An arginine on one strand of the UPF0311 protein KKE02_02990, from Alphaproteobacteria, marks a site where strands, loops and a helical stretch come together. The binder modelled against it is a 63-residue minibinder with three helices and a short tail.

The target sequence, possibly one domain of the protein, is: MTTETTPFLIFECSIGKPVSLGDAGQGARRMIPITGGTFTGEIAGRILGDGADWQFVLPDGTIELSAHYILETEDGARIEVNSDGLRAGAPEVLEALARGESLSPDQYYFRTAMRFRTGAAKYAHLNRQLYVARGARAPAGVRLEVFRVL

The starting binder is: SDEEEADAAIEEAYRLMEKDKYEAARALLQDALDKSDKKKNGKASEKLKEALRYALILQFSPI

Co-folded model of the target and the binder:
């Protein structure tokens, strides 16, 4: 099993202030609003500001993420995104990220499995394909490079 | 014991963080870590460092 070597899409996501839900024993539960953004690549458009990333933060600093949001293509089609993944790394690297340091995305592990769903006939092929993404912290949020699983 | 004192500080820091009192939680953990380091208890210090990183991530790292 392989992926493409060039991104199918690149997302630039904007995110908002975390909403804490406490810890019932599985890690700190929180929701990160997805407030907008853009995507480019084989398809282009914007990220709608109605989504969220639902997270557990574990004591070792691992973030388990589960994001659900909507894309709108330049020609007006809407595509639902479900994305589940991990942001993990060495303790000192995660501490540096938390302090706001700019690090290469190669220094930590930020990976998601991504699925699309749309009723738009032009983009129906997205419904029959799986994707993975490589993520990075960006100044205003998150950058994702999305790759087709072959 | 020193490990019991570290565990108690971590438990209290978690209660503070449940109330969004991250600065207080980090201050309490840092005070405990400084004390643990002076006593050269490596096991207690490692627990406290982990809790400090966790508090820092919860406060400042949405991803």
């Amino acid at each position: 099993m392989t992926t493409e070597t060039t991104p199918f899409l690149i997302f630039e996501c904007s995110i908002g202030k975390p909403v804490s839900l406490g810890d019932a024993g599985q890690g700190a539960r929180r929701m990160i609003p997805i407030t907008g953004g853009t995507f480019t690549g084989e398809i282009a458009g914007r990220i709608l500001g109605d989504g969220a990333d639902w997270q557990f933060v574990l004591p070792d600093g691992t973030i388990e993420l589960s994001a659900h949001y909507i894309l709108e293509t330049e020609d007006g089609a809407r595509i639902e995104v479900n994305s589940d993944g991990l942001r993990a790394g060495a303790p000192e690297v995660l501490e540096a990220l938390a302090r706001g340091e700019s690090l290469s995305p190669d220094q930590y592990y930020f990976r998601t499995a991504m699925r699309f769903r749309t009723g738009a006939a032009k983009y129906a092929h997205l419904n029959r394909q799986l994707y993975v993404a490589r993520g990075a912290r960006a100044p205003a949020g998150v950058r994702l490079e999305v790759f087709r699983v072959l | 014991s020193d490990e019991e004192e570290a565990d108690a500080a971590i438990e209290e820091a978690y209660r503070l963080m449940e109330k969004d009192k991250y600065e207080a939680a980090r201050a309490l953990l840092q005070d405990a870590l400084d004390k643990s380091d002076k006593k050269k208890n490596g096991k207690a210090s490692e627990k406290l460092k982990e809790a400090l990183r966790y508090a820092l991530i919860l406060q400042f790292s949405p991803i």

Nothing here has been tested at the bench: the structures and all changes in binding are a model's predictions.

That arginine is the target's R30, and it hydrogen bonds to the backbone of the binder's tail at S61 and P62. Just before the tail, the binder's third helix lies across the target's V57 to P59 and reaches the helix carrying P91. Each mutant is built from the running best, at first the starting design, and compared with it. Substitutions are always in the binder.

The first mutant changes E to Q at position 50 and L to E at position 56, both in the third helix. E50 rests on the target's P59, while L56 only grazes its E95, A98 and R99. The modelled interface deteriorates sharply, and the binder cannot be placed reliably. A glutamate near the target's E95 may be repelled, though the charge removed at 50 could also matter.

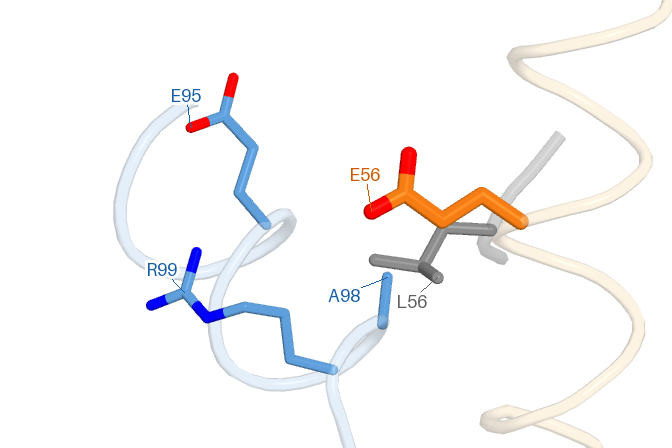
L to E at position 56 beside E95, A98 and R99, with the old side chain gray, the new one orange and target residues blue. These views use one predicted model apiece and draw its polar contacts as dashes; some don't hold up in repeat predictions, and the text doesn't count them.

Next come L to I at position 58 and P to L at position 62. L58 lies against the target's A28 and V57; P62 sits on its I15 and I32, with backbone hydrogen bonds to R30 and Q55. This mutant is less likely to bind, by the model. I58 keeps the leucine's partners and bonds to R30 through its backbone, but L62 loses R30 and trades I32 for P18. Proline's rigid ring may hold the tail in a shape that leucine does not.

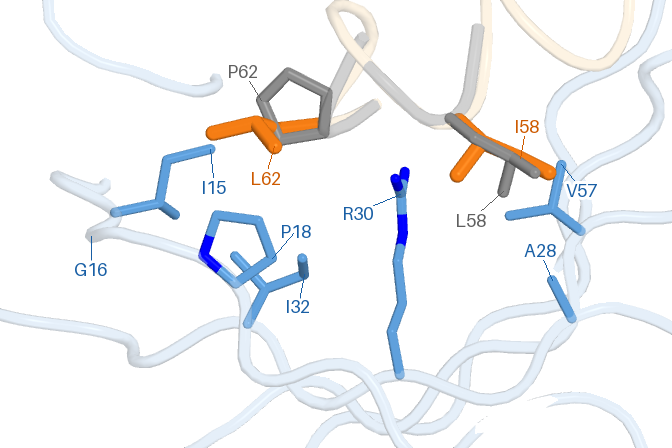
L to I at position 58 and P to L at position 62, with the target's I15, P18, A28, R30, I32 and V57.

E to D at position 50 shortens the side chain touching the target's P59, and R to E at position 53 reverses the charge lying against its P91 and E95. Binding becomes much less likely in the model, which finds no dependable arrangement. Glutamate at 53 would face another acid, a plausible cause that cannot be separated from the shorter reach at 50.

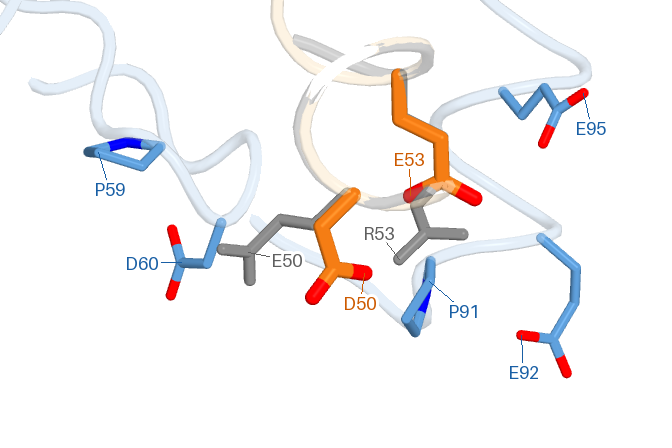
E to D at position 50 and R to E at position 53, overlaid on the earlier pose near the target's P59, D60, P91 and E95.

Another mutant pairs L to E at position 56, at the fringe of the target's helix, with I to M at position 57, where isoleucine touches the target's G61. The modelled interface deteriorates badly, leaving the binder's position uncertain. Glutamate at 56 has now appeared in two such mutants, although flexible methionine may also fit less well than branched isoleucine.

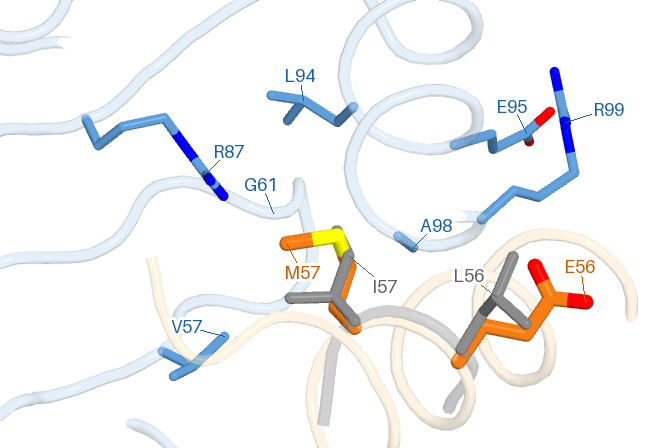
L to E at position 56 and I to M at position 57, with the target's G61, L94, E95, A98 and R99.

R to L at position 53 and L to F at position 56 both face the target's helix, where the arginine meets P91 and E95 and the leucine brushes E95, A98 and R99. By the model, the mutant is far less likely to bind, and no clear complex emerges. The ring at 56 might be too bulky, or the arginine might be missed; this pair cannot tell us which.

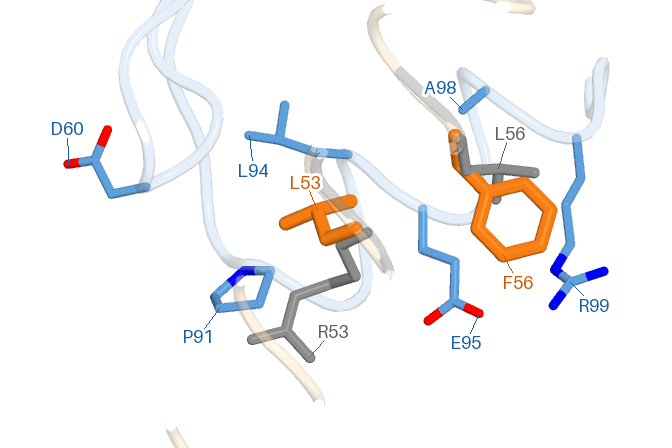
R to L at position 53 and L to F at position 56, facing the target's P91, L94, E95, A98 and R99.

Now take R to K at position 53, by the target's P91 and E95, with Y to H at position 54. Y54 covers the target's V57, L58 and P59 and hydrogen bonds to the backbone of A28 and V57. The result is a steep deterioration of the modelled interface, with no settled placement. Lysine preserves the charge, so suspicion falls mainly on histidine, which is shorter and offers less nonpolar surface than tyrosine.

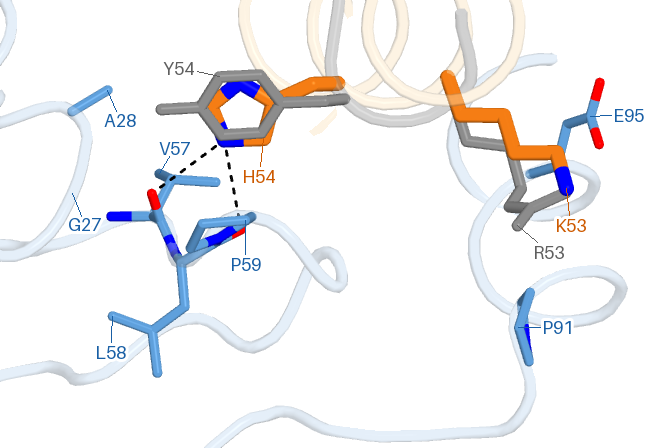
R to K at position 53 and Y to H at position 54, with the target's A28, V57, L58, P59, P91 and E95.

The following mutant has L to M at position 58, over the target's A28 and V57, and S to W at position 61. The serine lies against the target's A98 and bonds to R87 and R137 as well as R30. The model rates binding far less likely and cannot dock the mutant convincingly. Tryptophan probably needs more room than this spot offers, though methionine may contribute.

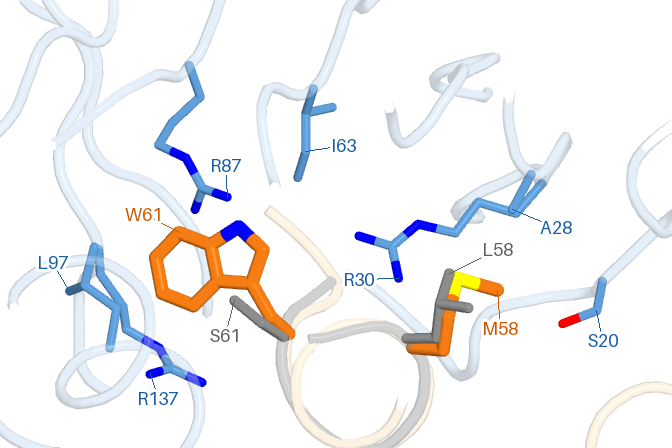
L to M at position 58 and S to W at position 61, among the target's A28, R30, R87 and R137.

L to F at position 56 returns, this time with F to Q at position 60. Both original residues make only glancing contact, each reaching the target's A98. The modelled interface deteriorates severely and the binder has no trustworthy placement. Such light contacts explain little, but phenylalanine at 56 is common to this mutant and an earlier one that fared similarly.

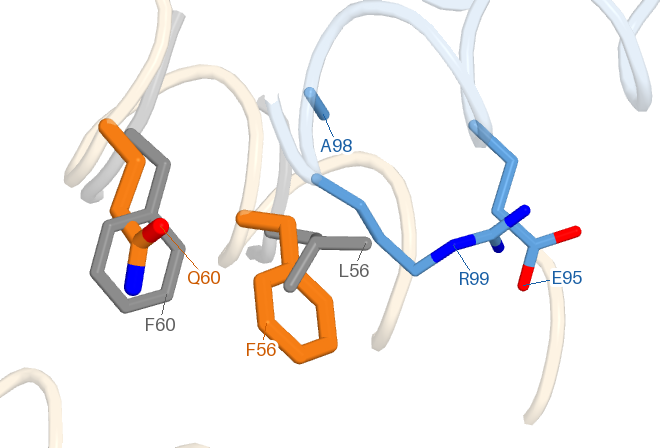
L to F at position 56 and F to Q at position 60, near the target's E95, A98 and R99.

F to A at position 60 removes the ring skimming the target's A98, while P to T at position 62 replaces the proline on its I15 and I32. This mutant is much less likely to bind, by the model. A60 makes only faint contacts, and T62 bonds to the target's R137 but loses the proline's partners. The neighbours suffer too: S61 lets go of the target's R30 and A98, and I63 of V142. The pattern suggests that proline organizes the whole tail.

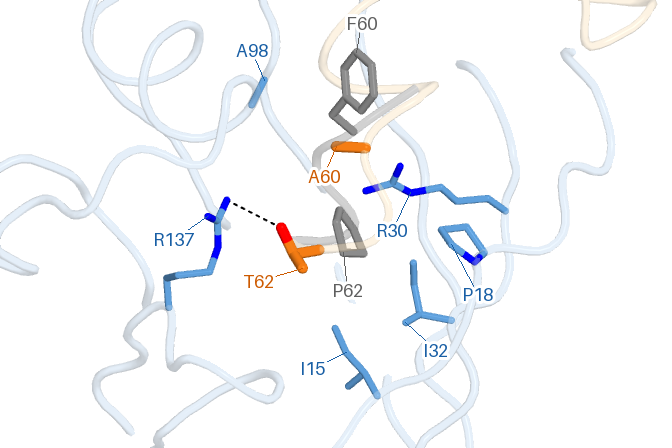
F to A at position 60 and P to T at position 62, with the target's I15, P18, R30, I32, A98 and R137.

In the second helix, Y to D at position 22 replaces a tyrosine bonded to the target's S20. It comes with I to V at position 57, beside the target's G61. A large deterioration follows in the modelled interface, and the docking is unreliable. Both side chains shrink, so either might leave a gap, against the target or within the binder.

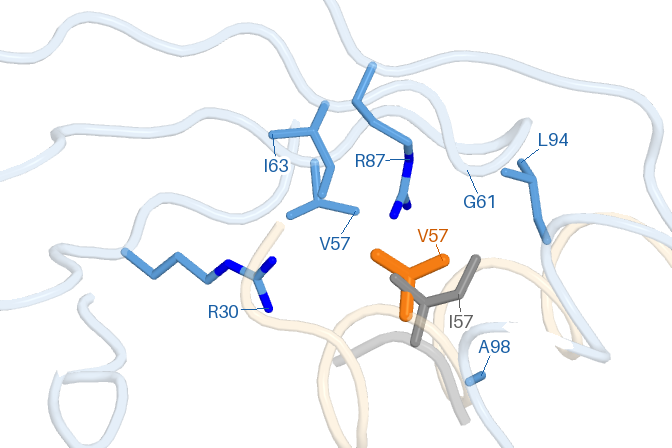
I to V at position 57, with the target's V57, G61, I63 and L94.

Y to A at position 54 removes the ring spanning the target's V57 to P59, and I to E at position 57 puts a charge next to its G61. The model finds binding far less likely and settles on no arrangement. Losing the ring and introducing an acid at a nonpolar contact could each account for this.

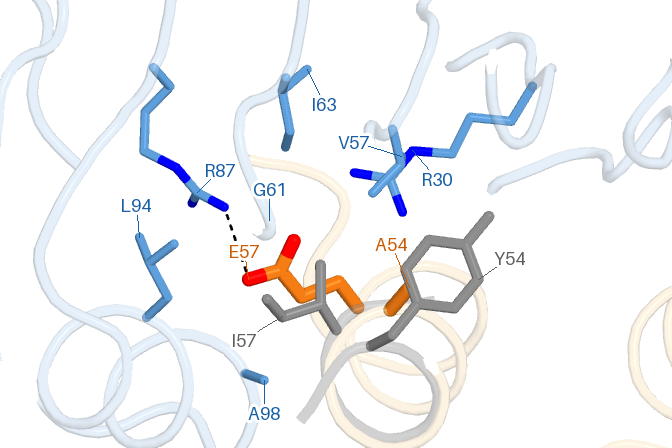
Y to A at position 54 and I to E at position 57, near the target's V57, G61, I63 and L94.

D to E at position 20 lengthens a loop residue that only just reaches the target's S20, and F to R at position 60 replaces the ring skimming its A98. The modelled interface improves, and this mutant becomes the running best. E20 now rests against the target's S20, while R60 remains marginal. Extra reach at 20 may help, as may a polar residue at the interface's edge.

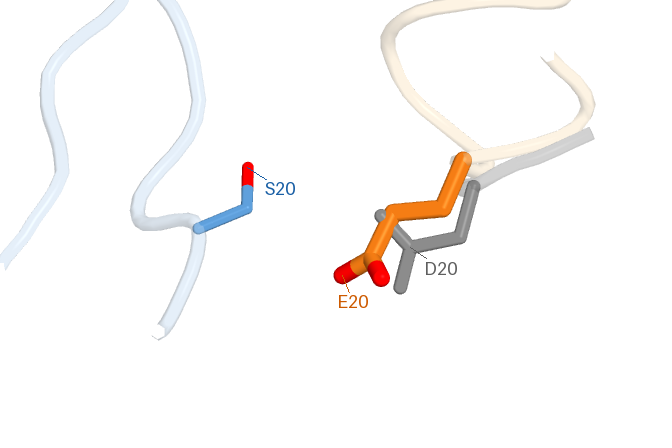
D to E at position 20, beside the target's S20.

On this background, L to Y at position 56 is combined with I to T at position 63. L56 now leans on the target's A98 and R99; the terminal I63 nestles against F110 and V142, its backbone bonded to R87 and R137. The mutant is far less likely to bind, by the model, and its placement is unresolved. Tyrosine may crowd the target's helix, and threonine would supply less nonpolar surface at the tail's tip.

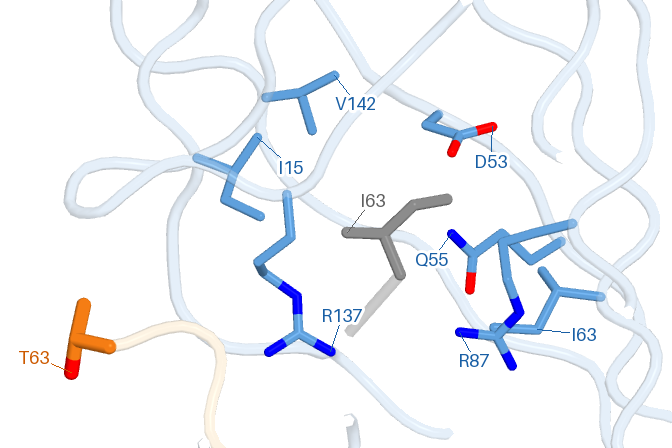
I to T at position 63, overlaid on the earlier pose among the target's Q55, R87, R137 and V142.

R to A at position 26 removes a positive charge near the target's R99, and E to M at position 50 alters the residue on its P59. The modelled interface deteriorates. A26 makes no lasting contact, whereas M50 touches both P59 and D60. Elsewhere the binder's Y22, Q30 and R53 gain contacts with the target's S20, R99 and L94 respectively, but Y54 loses its bond to the V57 backbone. These contacts do not readily explain the decline.

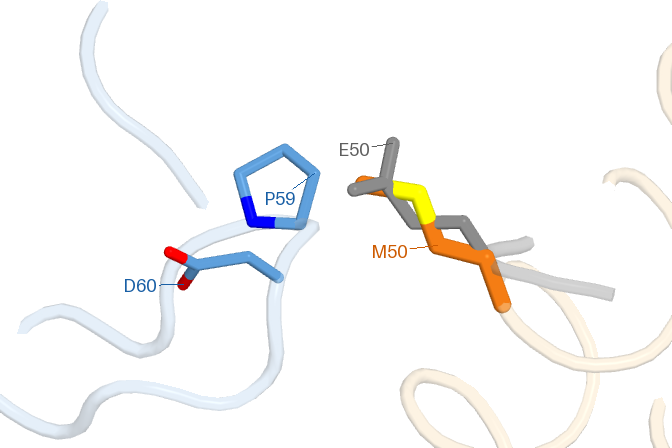
E to M at position 50, with the target's P59 and D60.

E to N at position 18 changes a first-helix residue that brushes the target's G22 and D23, and R to L at position 53 revisits the contact with its P91 and E95. By the model, this mutant is more likely to bind, and both substitutions are carried forward. N18 bonds to the target's D23 backbone, and L53 adds L94 to the arginine's partners. The binder's I57 also reaches L94, E50 reaches D60, and Y54 exchanges its bond to the V57 backbone for one to D23.

Removing an acid near D23 and covering a nonpolar patch with leucine are both plausible gains. Leucine at 53 is evidently acceptable here, which points to phenylalanine at 56 as the trouble in their earlier pairing.

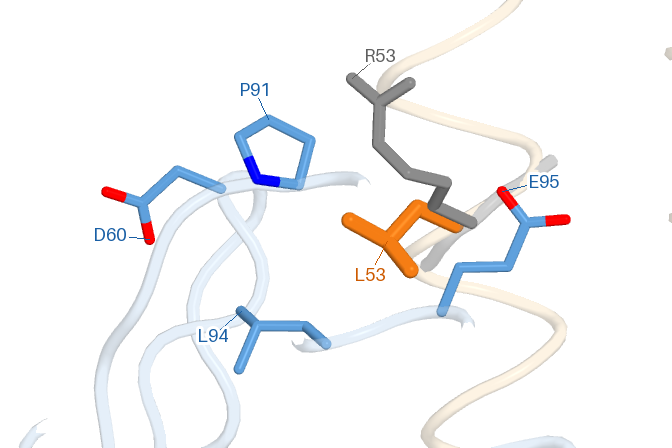
R to L at position 53, with the target's D60, P91, L94 and E95.

Y to F at position 54 deletes the hydroxyl of a residue now bonded to the target's D23 and A28 backbone. With it comes I to Q at position 63, where isoleucine touches the target's L65, F110, R137 and V142. The modelled interface deteriorates greatly, yielding no credible complex. Phenylalanine cannot make the hydroxyl's bonds, and glutamine is a polar occupant for a largely nonpolar pocket; either could be responsible.

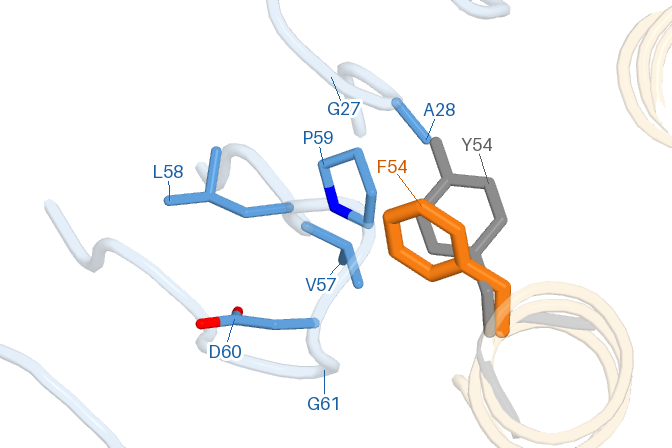
Y to F at position 54, overlaid on the earlier pose near the target's A28, V57, L58 and P59.

Y to H at position 54, over the target's V57 to P59, is then paired with S to Y at position 61, where serine touches A98 and bonds to R30 through its backbone. Binding is far less likely, by the model, which again cannot place the binder securely. The likely problems are familiar: too little reach at 54 and too much bulk at 61.

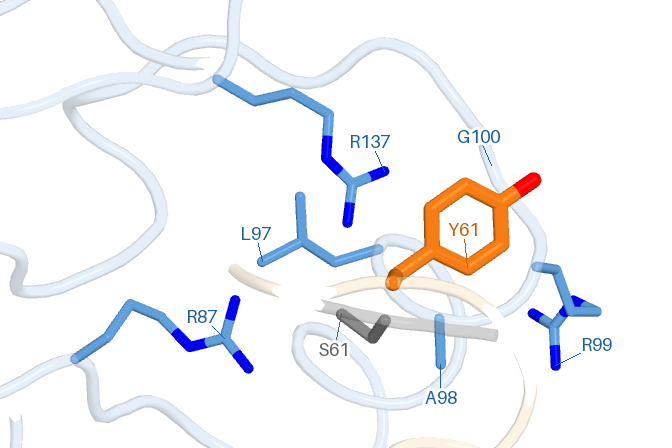
S to Y at position 61, with the target's R87, L97, A98 and R137.

Y to R at position 14 replaces a first-helix residue in faint contact with the target's D23 and P59, and R to K at position 60 alters one that grazes A98. The modelled interface improves, making this the running best. R14 lies along the target's D23 and G25 and bonds to the D23 backbone, while the binder's N18 settles against G22. Since K60 stays peripheral, the arginine beside an acidic loop residue is the likelier source of the gain.

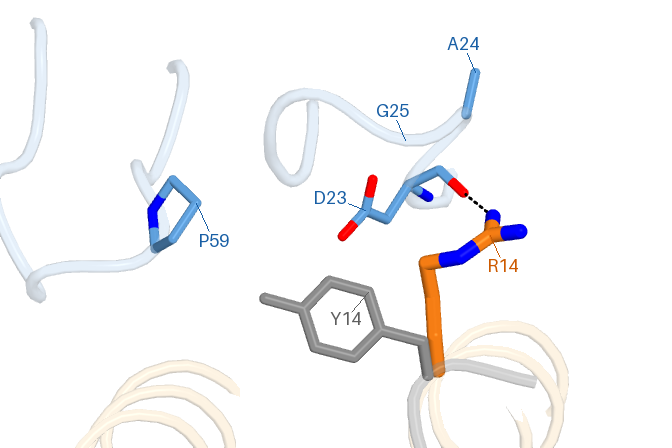
Y to R at position 14, with the target's D23, A24, G25 and P59.

That mutant is the best design overall, carrying R14, N18, E20, L53 and K60. By the model it is far more likely to bind than the starting design, and its interface is predicted with confidence.

Its sequence is: SDEEEADAAIEEARRLMNKEKYEAARALLQDALDKSDKKKNGKASEKLKEALLYALILQKSPI

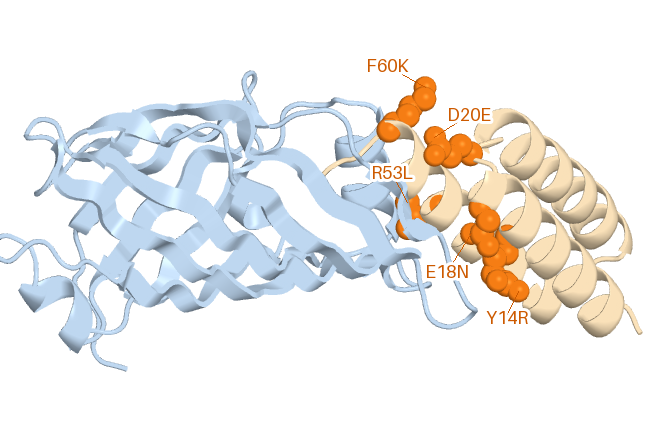
The final complex, with the target pale blue, the binder pale orange and the side chains that differ from the start as orange spheres.

The predictions favor a binder whose third helix and tail carry the interface, though paired substitutions leave each individual preference an inference. Position 54 appears to need tyrosine, with a ring for the target's V57 to P59 and a hydroxyl for hydrogen bonding. Around it, the model favors leucine at 53, 56 and 58 and isoleucine at 57, covering the target's helix, G61 and the A28 and V57 patch, with glutamate retained at 50. The tail is best served by small serine at 61, rigid proline at 62 and nonpolar isoleucine at 63, its backbone meeting the target's R30, Q55, R87 and R137.

The predicted gains come mostly around this core: arginine at 14 and asparagine at 18 for the backbone of the target's D23, glutamate at 20, and a basic residue at 60. The predictions argue against acids at 53, 56 or 57, aromatic rings at 56 or 61, polar side chains at 63, and any of the tested replacements for Y54 or P62.